# Reading an antibody interface on a clostridial DUF2922 protein

An aspartate sits just after a proline, where a strand of the target gives way to a loop. It offers a negative charge beside a hydrophobic surface built from strand and helix. The target is a DUF2922 domain-containing protein from Clostridium, possibly a single domain of it, and the binder is an antibody Fv.

Target sequence: MDHSLSLVFITSNGSKASITIPDVREGLTNEEVEELMQVIIENNTFLTKNGTLVTPYSAKIVSKSSTVIELKK

Starting design: VH: QVQLKESGPGLVAPSQSLSITCTVSGLSDDNMQVNWVRQPPGKGLEWLGMIWQIEFMFYNSTLKSRLSISKDNSKSQIFLKMNSLQTIDDARYYCVRFMILRGEPQYWGQGTLVTVSA VL: QAVVTQESALTTSPGETVTLTCRSSTGRVTRGYGFNWVQEKPDHLFTGLIGAMGVRLPGVPARFSGSLIGDKAALTITGAQTEDEAIYFCALVRFLPLVFGGGTKLTVL

A model of the two together, with the target as the first chain:
Amino acid sequence: MDHSLSLVFITSNGSKASITIPDVREGLTNEEVEELMQVIIENNTFLTKNGTLVTPYSAKIVSKSSTVIELKK
Amino acid sequence: QVQLKESGPGLVAPSQSLSITCTVSGLSDDNMQVNWVRQPPGKGLEWLGMIWQIEFMFYNSTLKSRLSISKDNSKSQIFLKMNSLQTIDDARYYCVRFMILRGEPQYWGQGTLVTVSA
Amino acid sequence: QAVVTQESALTTSPGETVTLTCRSSTGRVTRGYGFNWVQEKPDHLFTGLIGAMGVRLPGVPARFSGSLIGDKAALTITGAQTEDEAIYFCALVRFLPLVFGGGTKLTVL
């Protein structure tokens, strides 16, 4: 099962910007995610058309599973 | 069997720019989270920055005014550019695959030696 | 800003169990979002050993294991071998930037 972390921030002009972190481990805690979002804001080297990342807006884990179907060639 | 290989200029004159290419192979997905790390002679390891989406980069705060990291997904390449080199930038430079929040070990390239001399 | 501290050097003998430690100045770390271990051998060859979840890189011998003890990470080599003589770095991976310790030189005599 693959897990992705979807983060949304409010930018300095009030818009929203999204970051997806693929291939994260299962069992991330709220505290870990909140700390990561703050680290991203503090390192603020990413400029969008809508300015810098300022405030955490939302976060979610998106889980995807797949089953391989073996095909005879 | 992820493999990373750095390719750089070797010798750089003072005040010139450094460009290093990291070529990545053995990945089946587009998630190329790569860190740049350097080791000066006889010293420890210094993190320079990372990239995992073309528009999202993190840099060492003391170096960020001189650094630029970019990538070309079609060539599976990541690029490090550093401006205004001085002899304190002598080091072996490594690209390192490391995926934050995954808990897996790091995959290291062999490194490329950069020497700044007149 | 986190500072990662390791022993500067340790000496062991073949067949002995040795434990290297790694501590962050910012305190406790958790499994999965904590420390990785990396080995440096001569000619500047770096090999990942153990991830934060205790996962070994394929090809890393089972004698290497990672654990957490309070605010410290530990790398244990159970039955050290002469080829384990190397410099061992830990890296704090909970925060950006990635923070390396100063490295522990392990001598196997």
């Amino acid at each position: 099962m693959d897990h992705s972390l979807s983060l949304v921030f409010i930018t300095s002009n009030g818009s929203k910007a999204s970051i997806t972190i693929p291939d994260v481990r299962e069992g991330l805690t709220n505290e870990e995610v909140e700390e990561l979002m703050q680290v991203i804001i503090e390192n603020n080297t990413f400029l969008t058309k809508n300015g810098t990342l300022v405030t955490p807006y939302s976060a979610k884990i998106v889980s995807k599973s797949s089953t391989v179907i073996e095909l005879k060639k | 069997q992820v493999q990373l290989k750095e390719s750089g200029p070797g010798l750089v004159a003072p005040s010139q720019s450094l460009s290093i290419t990291c070529t990545v192979s053995g990945l089946s997905d587009d998630n190329m989270q790569v860190n740049w790390v350097r080791q000066p002679p006889g010293k420890g390891l210094e993190w320079l920055g990372m990239i995992w989406q073309i528009e999202f980069m993190f840099y060492n705060s003391t170096l960020k005014s001189r650094l630029s990291i970019s990538k070309d997904n079609s060539k599976s390449q990541i690029f490090l550019k550093m401006n205004s080199l001085q002899t304190i930038d002598d080091a072996r430079y490594y690209c390192v695959r490391f995926m934050i929040l995954r808990g897996e070990p790091q995959y290291w390239g062999q490194g490329t030696l950069v020497t700044v001399s007149a | 800003q986190a500072v990662v501290t390791q022993e500067s050097a340790l000496t062991t003998s073949p067949g002995e169990t040795v434990t290297l430690t790694c501590r962050s100045s910012t305190g406790r770390v958790t499994r999965g979002y904590g420390f990785n271990w990396v080995q440096e051998k001569p000619d500047h060859l770096f090999t990942g050993l153990i991830g934060a979840m205790g996962v070994r890189l394929p090809g890393v011998p089972a004698r290497f294991s990672g654990s957490l003890i309070g605010d410290k990470a530990a790398l244990t080599i159970t039955g050290a071998q002469t080829e384990d003589e190397a410099i061992y770095f830990c890296a704090l991976v909970r925060f950006l930037p990635l923070v390396f310790g100063g490295g522990t030189k392990l001598t196997v005599l």

All structures and binding outcomes here are computational predictions, and none has been measured. Numbering is sequential along each chain. Binder residues carry VH or VL, and unprefixed residues belong to the target.

Initially, VH CDR-H3 lies along Ile21 and the loop containing that aspartate, Asp23. VH CDR-H2 covers Ile19, Ile40 and Phe46, while VL CDR-L3 meets the helix at Glu35 and Val39. This design is the current lead until a candidate improves on it.

## VH F58L + L101Q

The binder bearing VH F58L + L101Q is predicted to stick to the target far worse than the current lead. In the lead, VH Phe58 rests on Ile40, while VH Leu101 nestles among Val24, Leu28 and Leu36 and makes a backbone hydrogen bond with Arg25. The candidate has no reliable pose, but a polar amide plausibly suits that greasy patch poorly.

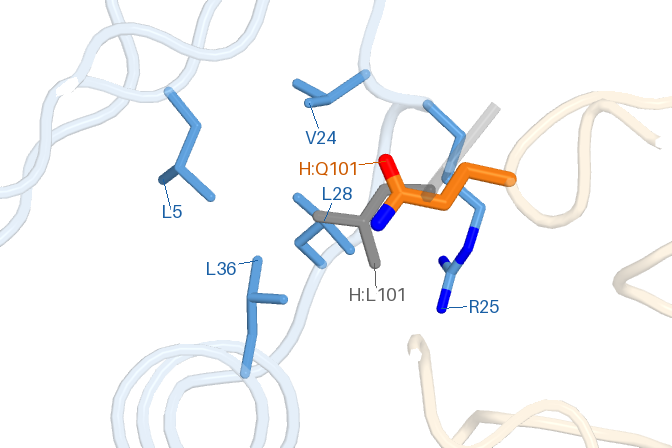
VH L101Q near Val24, Leu28 and Leu36, with the old side chain gray, the new one orange and target residues blue. Each close-up shows one of several predicted models, with close polar atoms joined by dashes; the description keeps to bonds found in a majority of the models.

## VH I100L + L101Y

The binder with VH I100L + L101Y is computed to underperform the current lead badly. VH Ile100 normally lies against Ile21. Its branching now changes as its neighbor gains a bulky phenol, which may disturb the fit of CDR-H3, though no dependable pose emerges to show this.

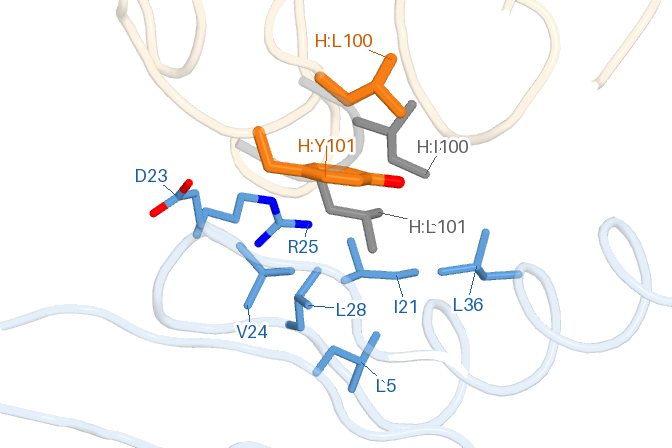
VH I100L + L101Y beside Ile21, Val24, Leu28 and Leu36.

## VH N31R + M57T + M99S

With VH N31R + M57T + M99S, predicted association with the target seems to hold, and the current lead stays. VH Asn31, in CDR-H1, trades its hydrogen bond to Asp23 for an arginine salt bridge. VH Thr57 loses the backbone hydrogen bond to Thr45, and VH Ser99 gives up methionine's contact with Asp23. The pose shifts, bringing VH Trp52 onto Leu36 and Ile40, so gains may offset losses.

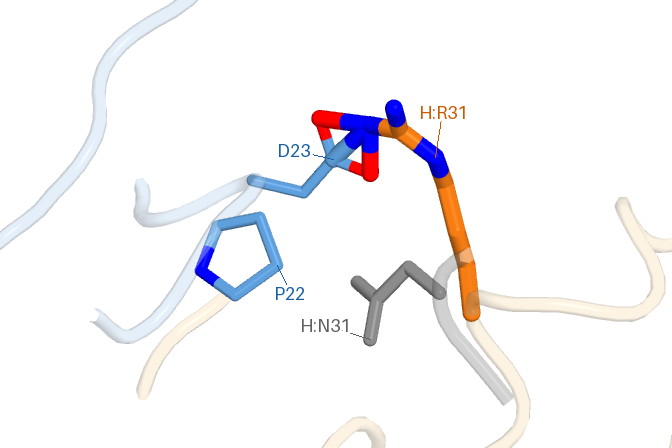
VH N31R beside Pro22 and Asp23.

## VH F58M + L101Q

Given VH F58M + L101Q, the candidate is expected to fall far short of the current lead in binding. Again no pose is trustworthy. Flexible methionine in place of the ring on Ile40 does no evident good while glutamine replaces VH Leu101, and either substitution could be responsible.

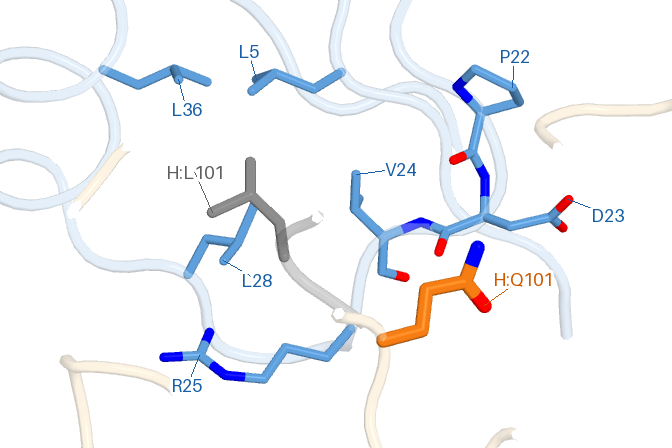
VH L101Q laid onto the earlier design's pose, near Val24, Leu28 and Leu36.

## VL R31M + F95M + L96R

With VL R31M + F95M + L96R, predicted affinity falls. VL Arg31 only grazed Arg25, and methionine makes no lasting contact. VL Met95 keeps phenylalanine's contacts with Glu35 and Val39 and adds Leu36, while VL Arg96 reaches Val39 and forms a salt bridge with Glu42. However, VH Leu101 loses Leu36, and an exposed salt bridge may be poor compensation for hydrophobic packing.

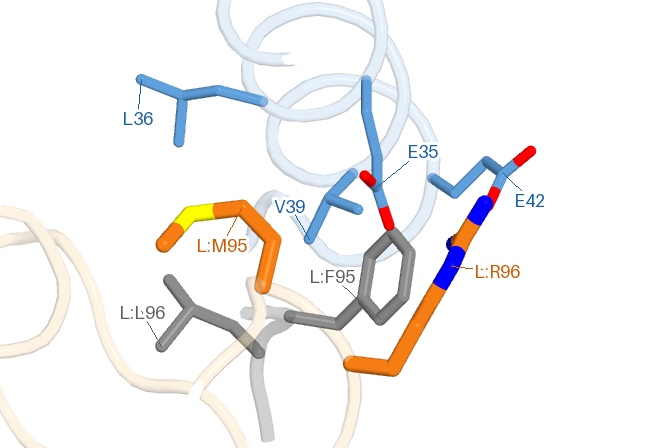
VL F95M + L96R alongside Glu35, Leu36, Val39 and Glu42.

## VH W52F + VL L96F

The binder bearing VH W52F + VL L96F is predicted to stick better than the current lead. The smaller ring at VH 52 moves from Ile21 to Ile19. VL Phe96 settles onto Val39 and Asn43, which leucine only brushed, plausibly covering more of the helix. The credit cannot be divided, and both substitutions carry forward in the new lead.

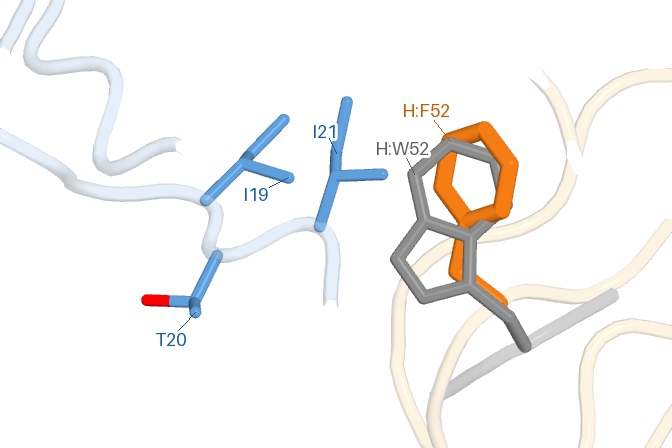
VH W52F beside Ile19, Thr20 and Ile21.

## VH F58H + VL M53W + VL F95M

The binder with VH F58H + VL M53W + VL F95M is modelled to underperform the current lead by a wide margin. VH His58 hydrogen-bonds to Asn43 and touches Val39 but abandons Ile40 and Phe46. VL Met95 contacts Glu32 instead of Glu35, Leu36 and Val39, while VL Trp53 simply retains the Arg25 contact. The pose shifts, and losing two phenylalanines from hydrophobic surfaces probably outweighs the new hydrogen bond.

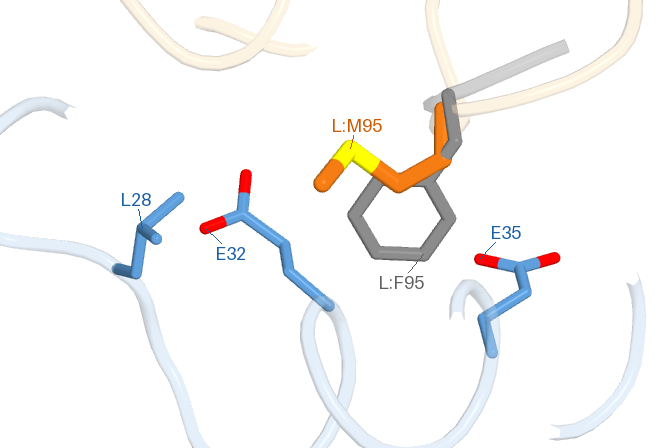
VL F95M near Leu28, Glu32 and Glu35, with the old binder laid onto the new pose.

## VH Q33E + I54E

With VH Q33E + I54E, predicted association seems to deteriorate. VH Gln33 only skimmed Ile21 and Pro22, VH Ile54 had no stable contact, and neither glutamate finds a partner. Elsewhere, VH Asn31 and VH Met99 let go of Asp23, and VH Phe58 loses Ile40. Added negative charge may be unwelcome near Asp23, although the contacts show no direct repulsion.

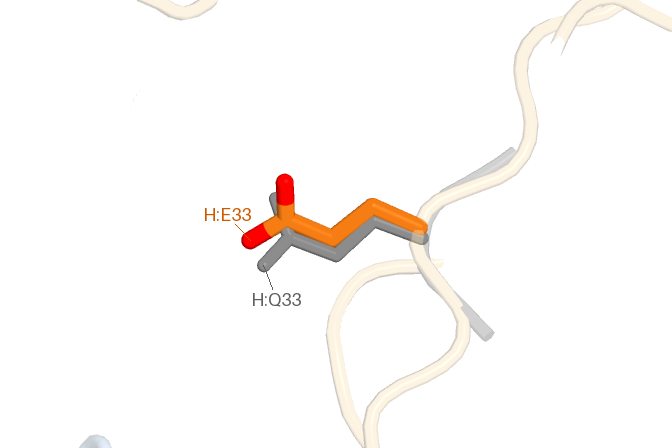
VH Q33E with the old binder laid onto the new pose and no target residue close enough to draw.

## VH L101S + VL F96M

Given VH L101S + VL F96M, the candidate is expected to bind far less well than the current lead. No credible pose is found. Serine is presumably too small and polar to replace leucine among Val24, Leu28 and Leu36, and the ring covering Val39 and Asn43 disappears too.

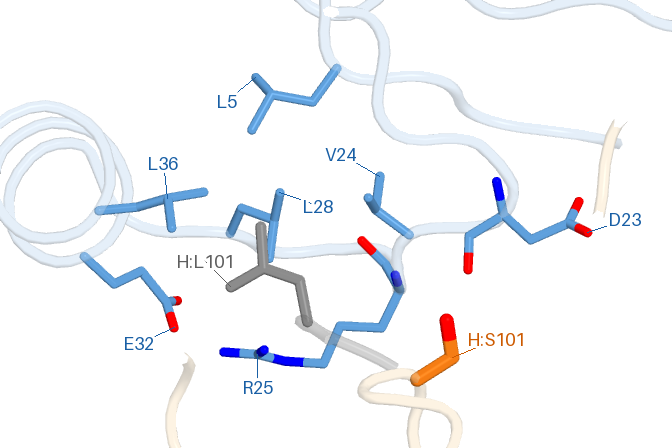
VH L101S laid onto the earlier design's pose, near Val24, Leu28 and Leu36.

## VH F52L + I54E + M99H

With VH F52L + I54E + M99H, predicted affinity rises. VH Leu52 keeps the Ile19 contact, and VH Glu54, like the isoleucine before it, has no steady partner. Where methionine merely leaned on Asp23, VH His99 hydrogen-bonds to the backbone of Pro22 and Asp23 and lies against Asp23 and Val24. Nearby, VH Leu101 takes over Ile21 from VH Ile100.

Satisfying the loop's backbone is an attractive explanation, though histidine is not tested alone. All three substitutions enter the new lead, so VH Glu54 is tolerated in this setting.

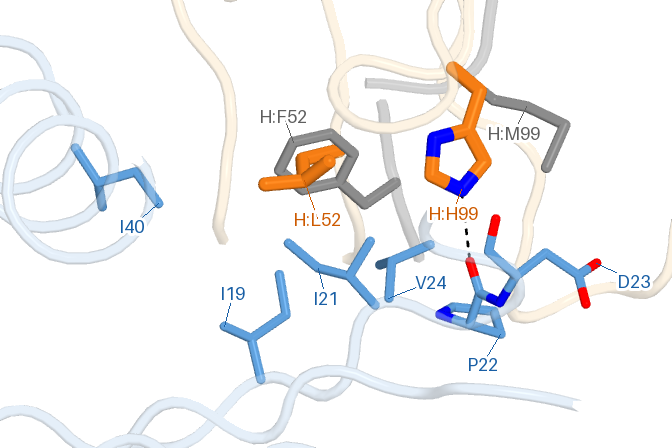
VH F52L + M99H with Ile19, Pro22, Asp23 and Val24.

## VH F58M + VH L101Y + VL R94K

The binder bearing VH F58M + VH L101Y + VL R94K is predicted to stick far worse than the current lead. VH Met58 loses Ile40 and Asn44, and VL Lys94 fails to keep arginine's salt bridge with Glu35. VH Tyr101 gains Leu5 and a hydrogen bond to the Glu32 backbone but loses Ile21, while VH His99 drops its hydrogen bond to Asp23. Even similar-looking replacements can apparently loosen several regions at once.

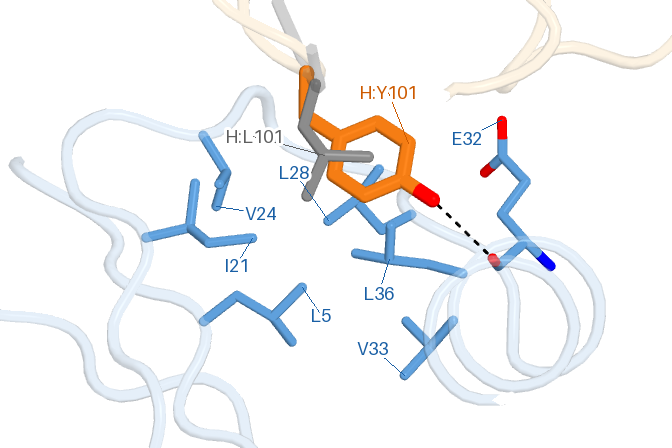
VH L101Y among Leu5, Val24, Leu28, Glu32 and Leu36.

## VH N31R + Q53N + F56L

The binder with VH N31R + Q53N + F56L is computed to underperform the current lead. VH Arg31 forms a salt bridge with Asp2 but lacks asparagine's hydrogen bond to Asp23. VH Asn53, shorter than glutamine, loses the hydrogen bond to the Thr20 backbone and most of its Ile19 contact. VH Leu56 keeps Ile19, Ile40 and Phe46 but misses Leu53. Reach seems to matter along this strand.

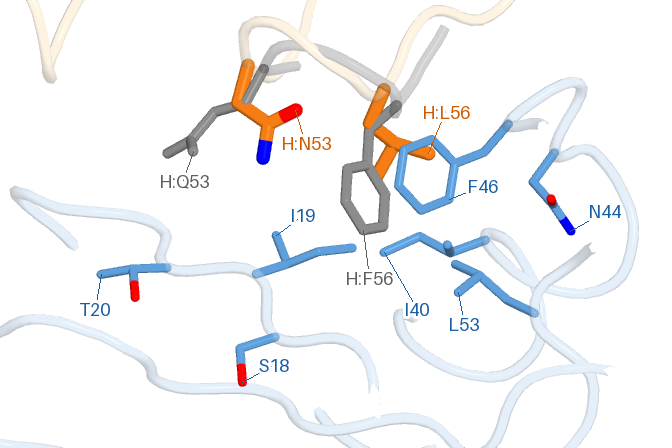
VH Q53N + F56L near Ile19, Thr20, Ile40, Phe46 and Leu53.

## VH L52S + Q53N + R102S

With VH L52S + Q53N + R102S, predicted association seems to deteriorate sharply. VH Ser52 leaves Ile19, and VH Asn53 exchanges Ile19 and Thr20 for Pro22. VH Ser102 lacks arginine's hydrogen bond to the Asp23 backbone and its packing on Asp23 and Val24. VH Leu101 also loses Leu28 and Leu36, suggesting that it depends on support from surrounding side chains.

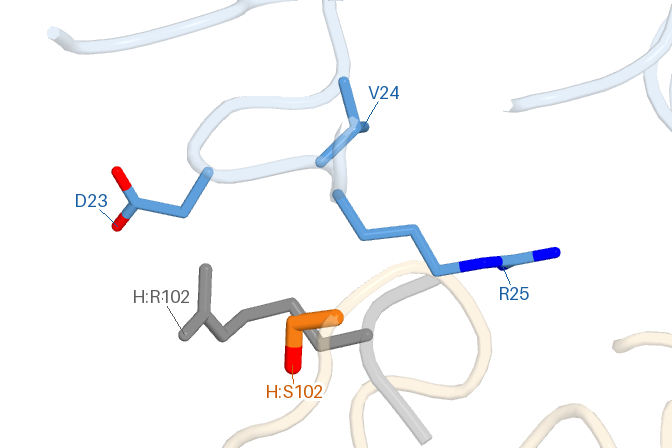
VH R102S beside Asp23, Val24 and Arg25.

## VH L52F + VL Y33Q + VL M53D

Given VH L52F + VL Y33Q + VL M53D, the candidate is expected to fall well short of the current lead, with a large loss in binding. VH Phe52 meets Ile21 and Ile40 instead of Ile19, and VH Phe56 loses Ile40. Both VL substitutions erase faint contacts: tyrosine's with Arg25, Glu32 and Glu35, and methionine's with Arg25. VH Phe52 served in an earlier lead, and these modest changes do not fully explain the drop.

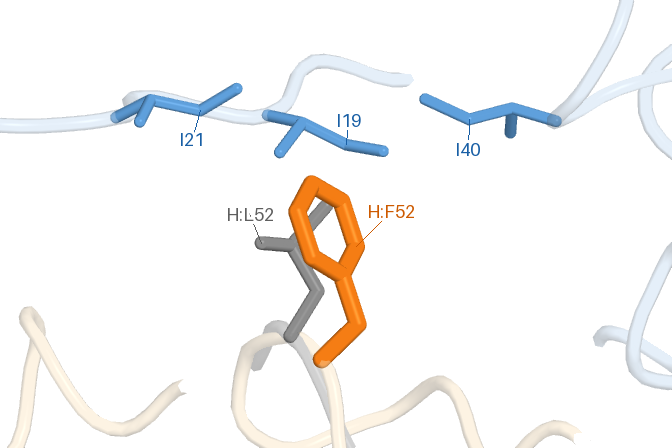
VH L52F beside Ile19, Ile21 and Ile40.

## VH F58L + L101F

With VH F58L + L101F, predicted affinity falls steeply. VH Phe101 keeps all of leucine's partners and adds Leu5 and Glu32. VH Leu58, however, retains only Asn43, while VH Phe56 loses Ile40 and VH Met57 loses its hydrogen bond to Thr45. Extra contacts in CDR-H3 apparently cannot make up for a loosened CDR-H2.

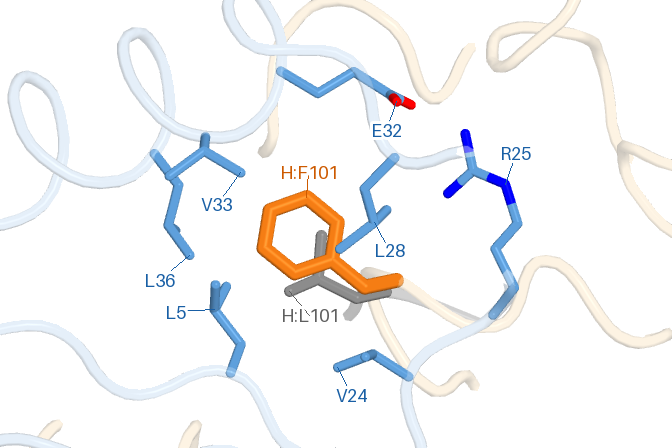
VH L101F among Leu5, Val24, Leu28, Glu32 and Leu36.

## What the target wants from a binder

The best design carries VH W52L + I54E + M99H and VL L96F. Its interface is modelled with confidence, and it is predicted to bind far better than the start.

Final design: VH: QVQLKESGPGLVAPSQSLSITCTVSGLSDDNMQVNWVRQPPGKGLEWLGMILQEEFMFYNSTLKSRLSISKDNSKSQIFLKMNSLQTIDDARYYCVRFHILRGEPQYWGQGTLVTVSA VL: QAVVTQESALTTSPGETVTLTCRSSTGRVTRGYGFNWVQEKPDHLFTGLIGAMGVRLPGVPARFSGSLIGDKAALTITGAQTEDEAIYFCALVRFFPLVFGGGTKLTVL

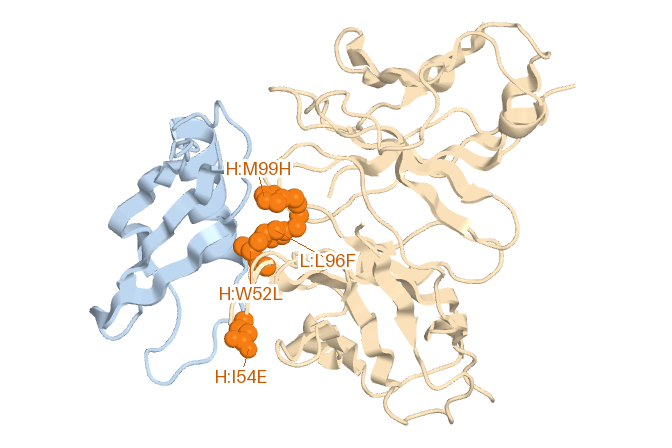
The whole final complex, with the target pale blue, the binder pale orange and side chains that differ from the start as orange spheres.

The predictions favor leucine at VH 101, against Ile21, Val24, Leu28 and Leu36, and phenylalanine at VH 58, against Ile40. Every candidate replacing either is predicted to bind far worse, although neither is ever changed alone. Further hydrophobic cover comes from leucine at VH 52, isoleucine at VH 100, and phenylalanines at VH 56, VL 95 and VL 96.

Polar groups are favored where they reach a definite partner: VH His99 and VH Arg102 at the backbone around Asp23, VH Asn31 at Asp23, VH Gln53 at the Thr20 backbone, and VL Arg94 at Glu35. The predictions argue against shortening these side chains, putting polar residues on the hydrophobic patches, or giving up established packing for a new salt bridge or hydrogen bond.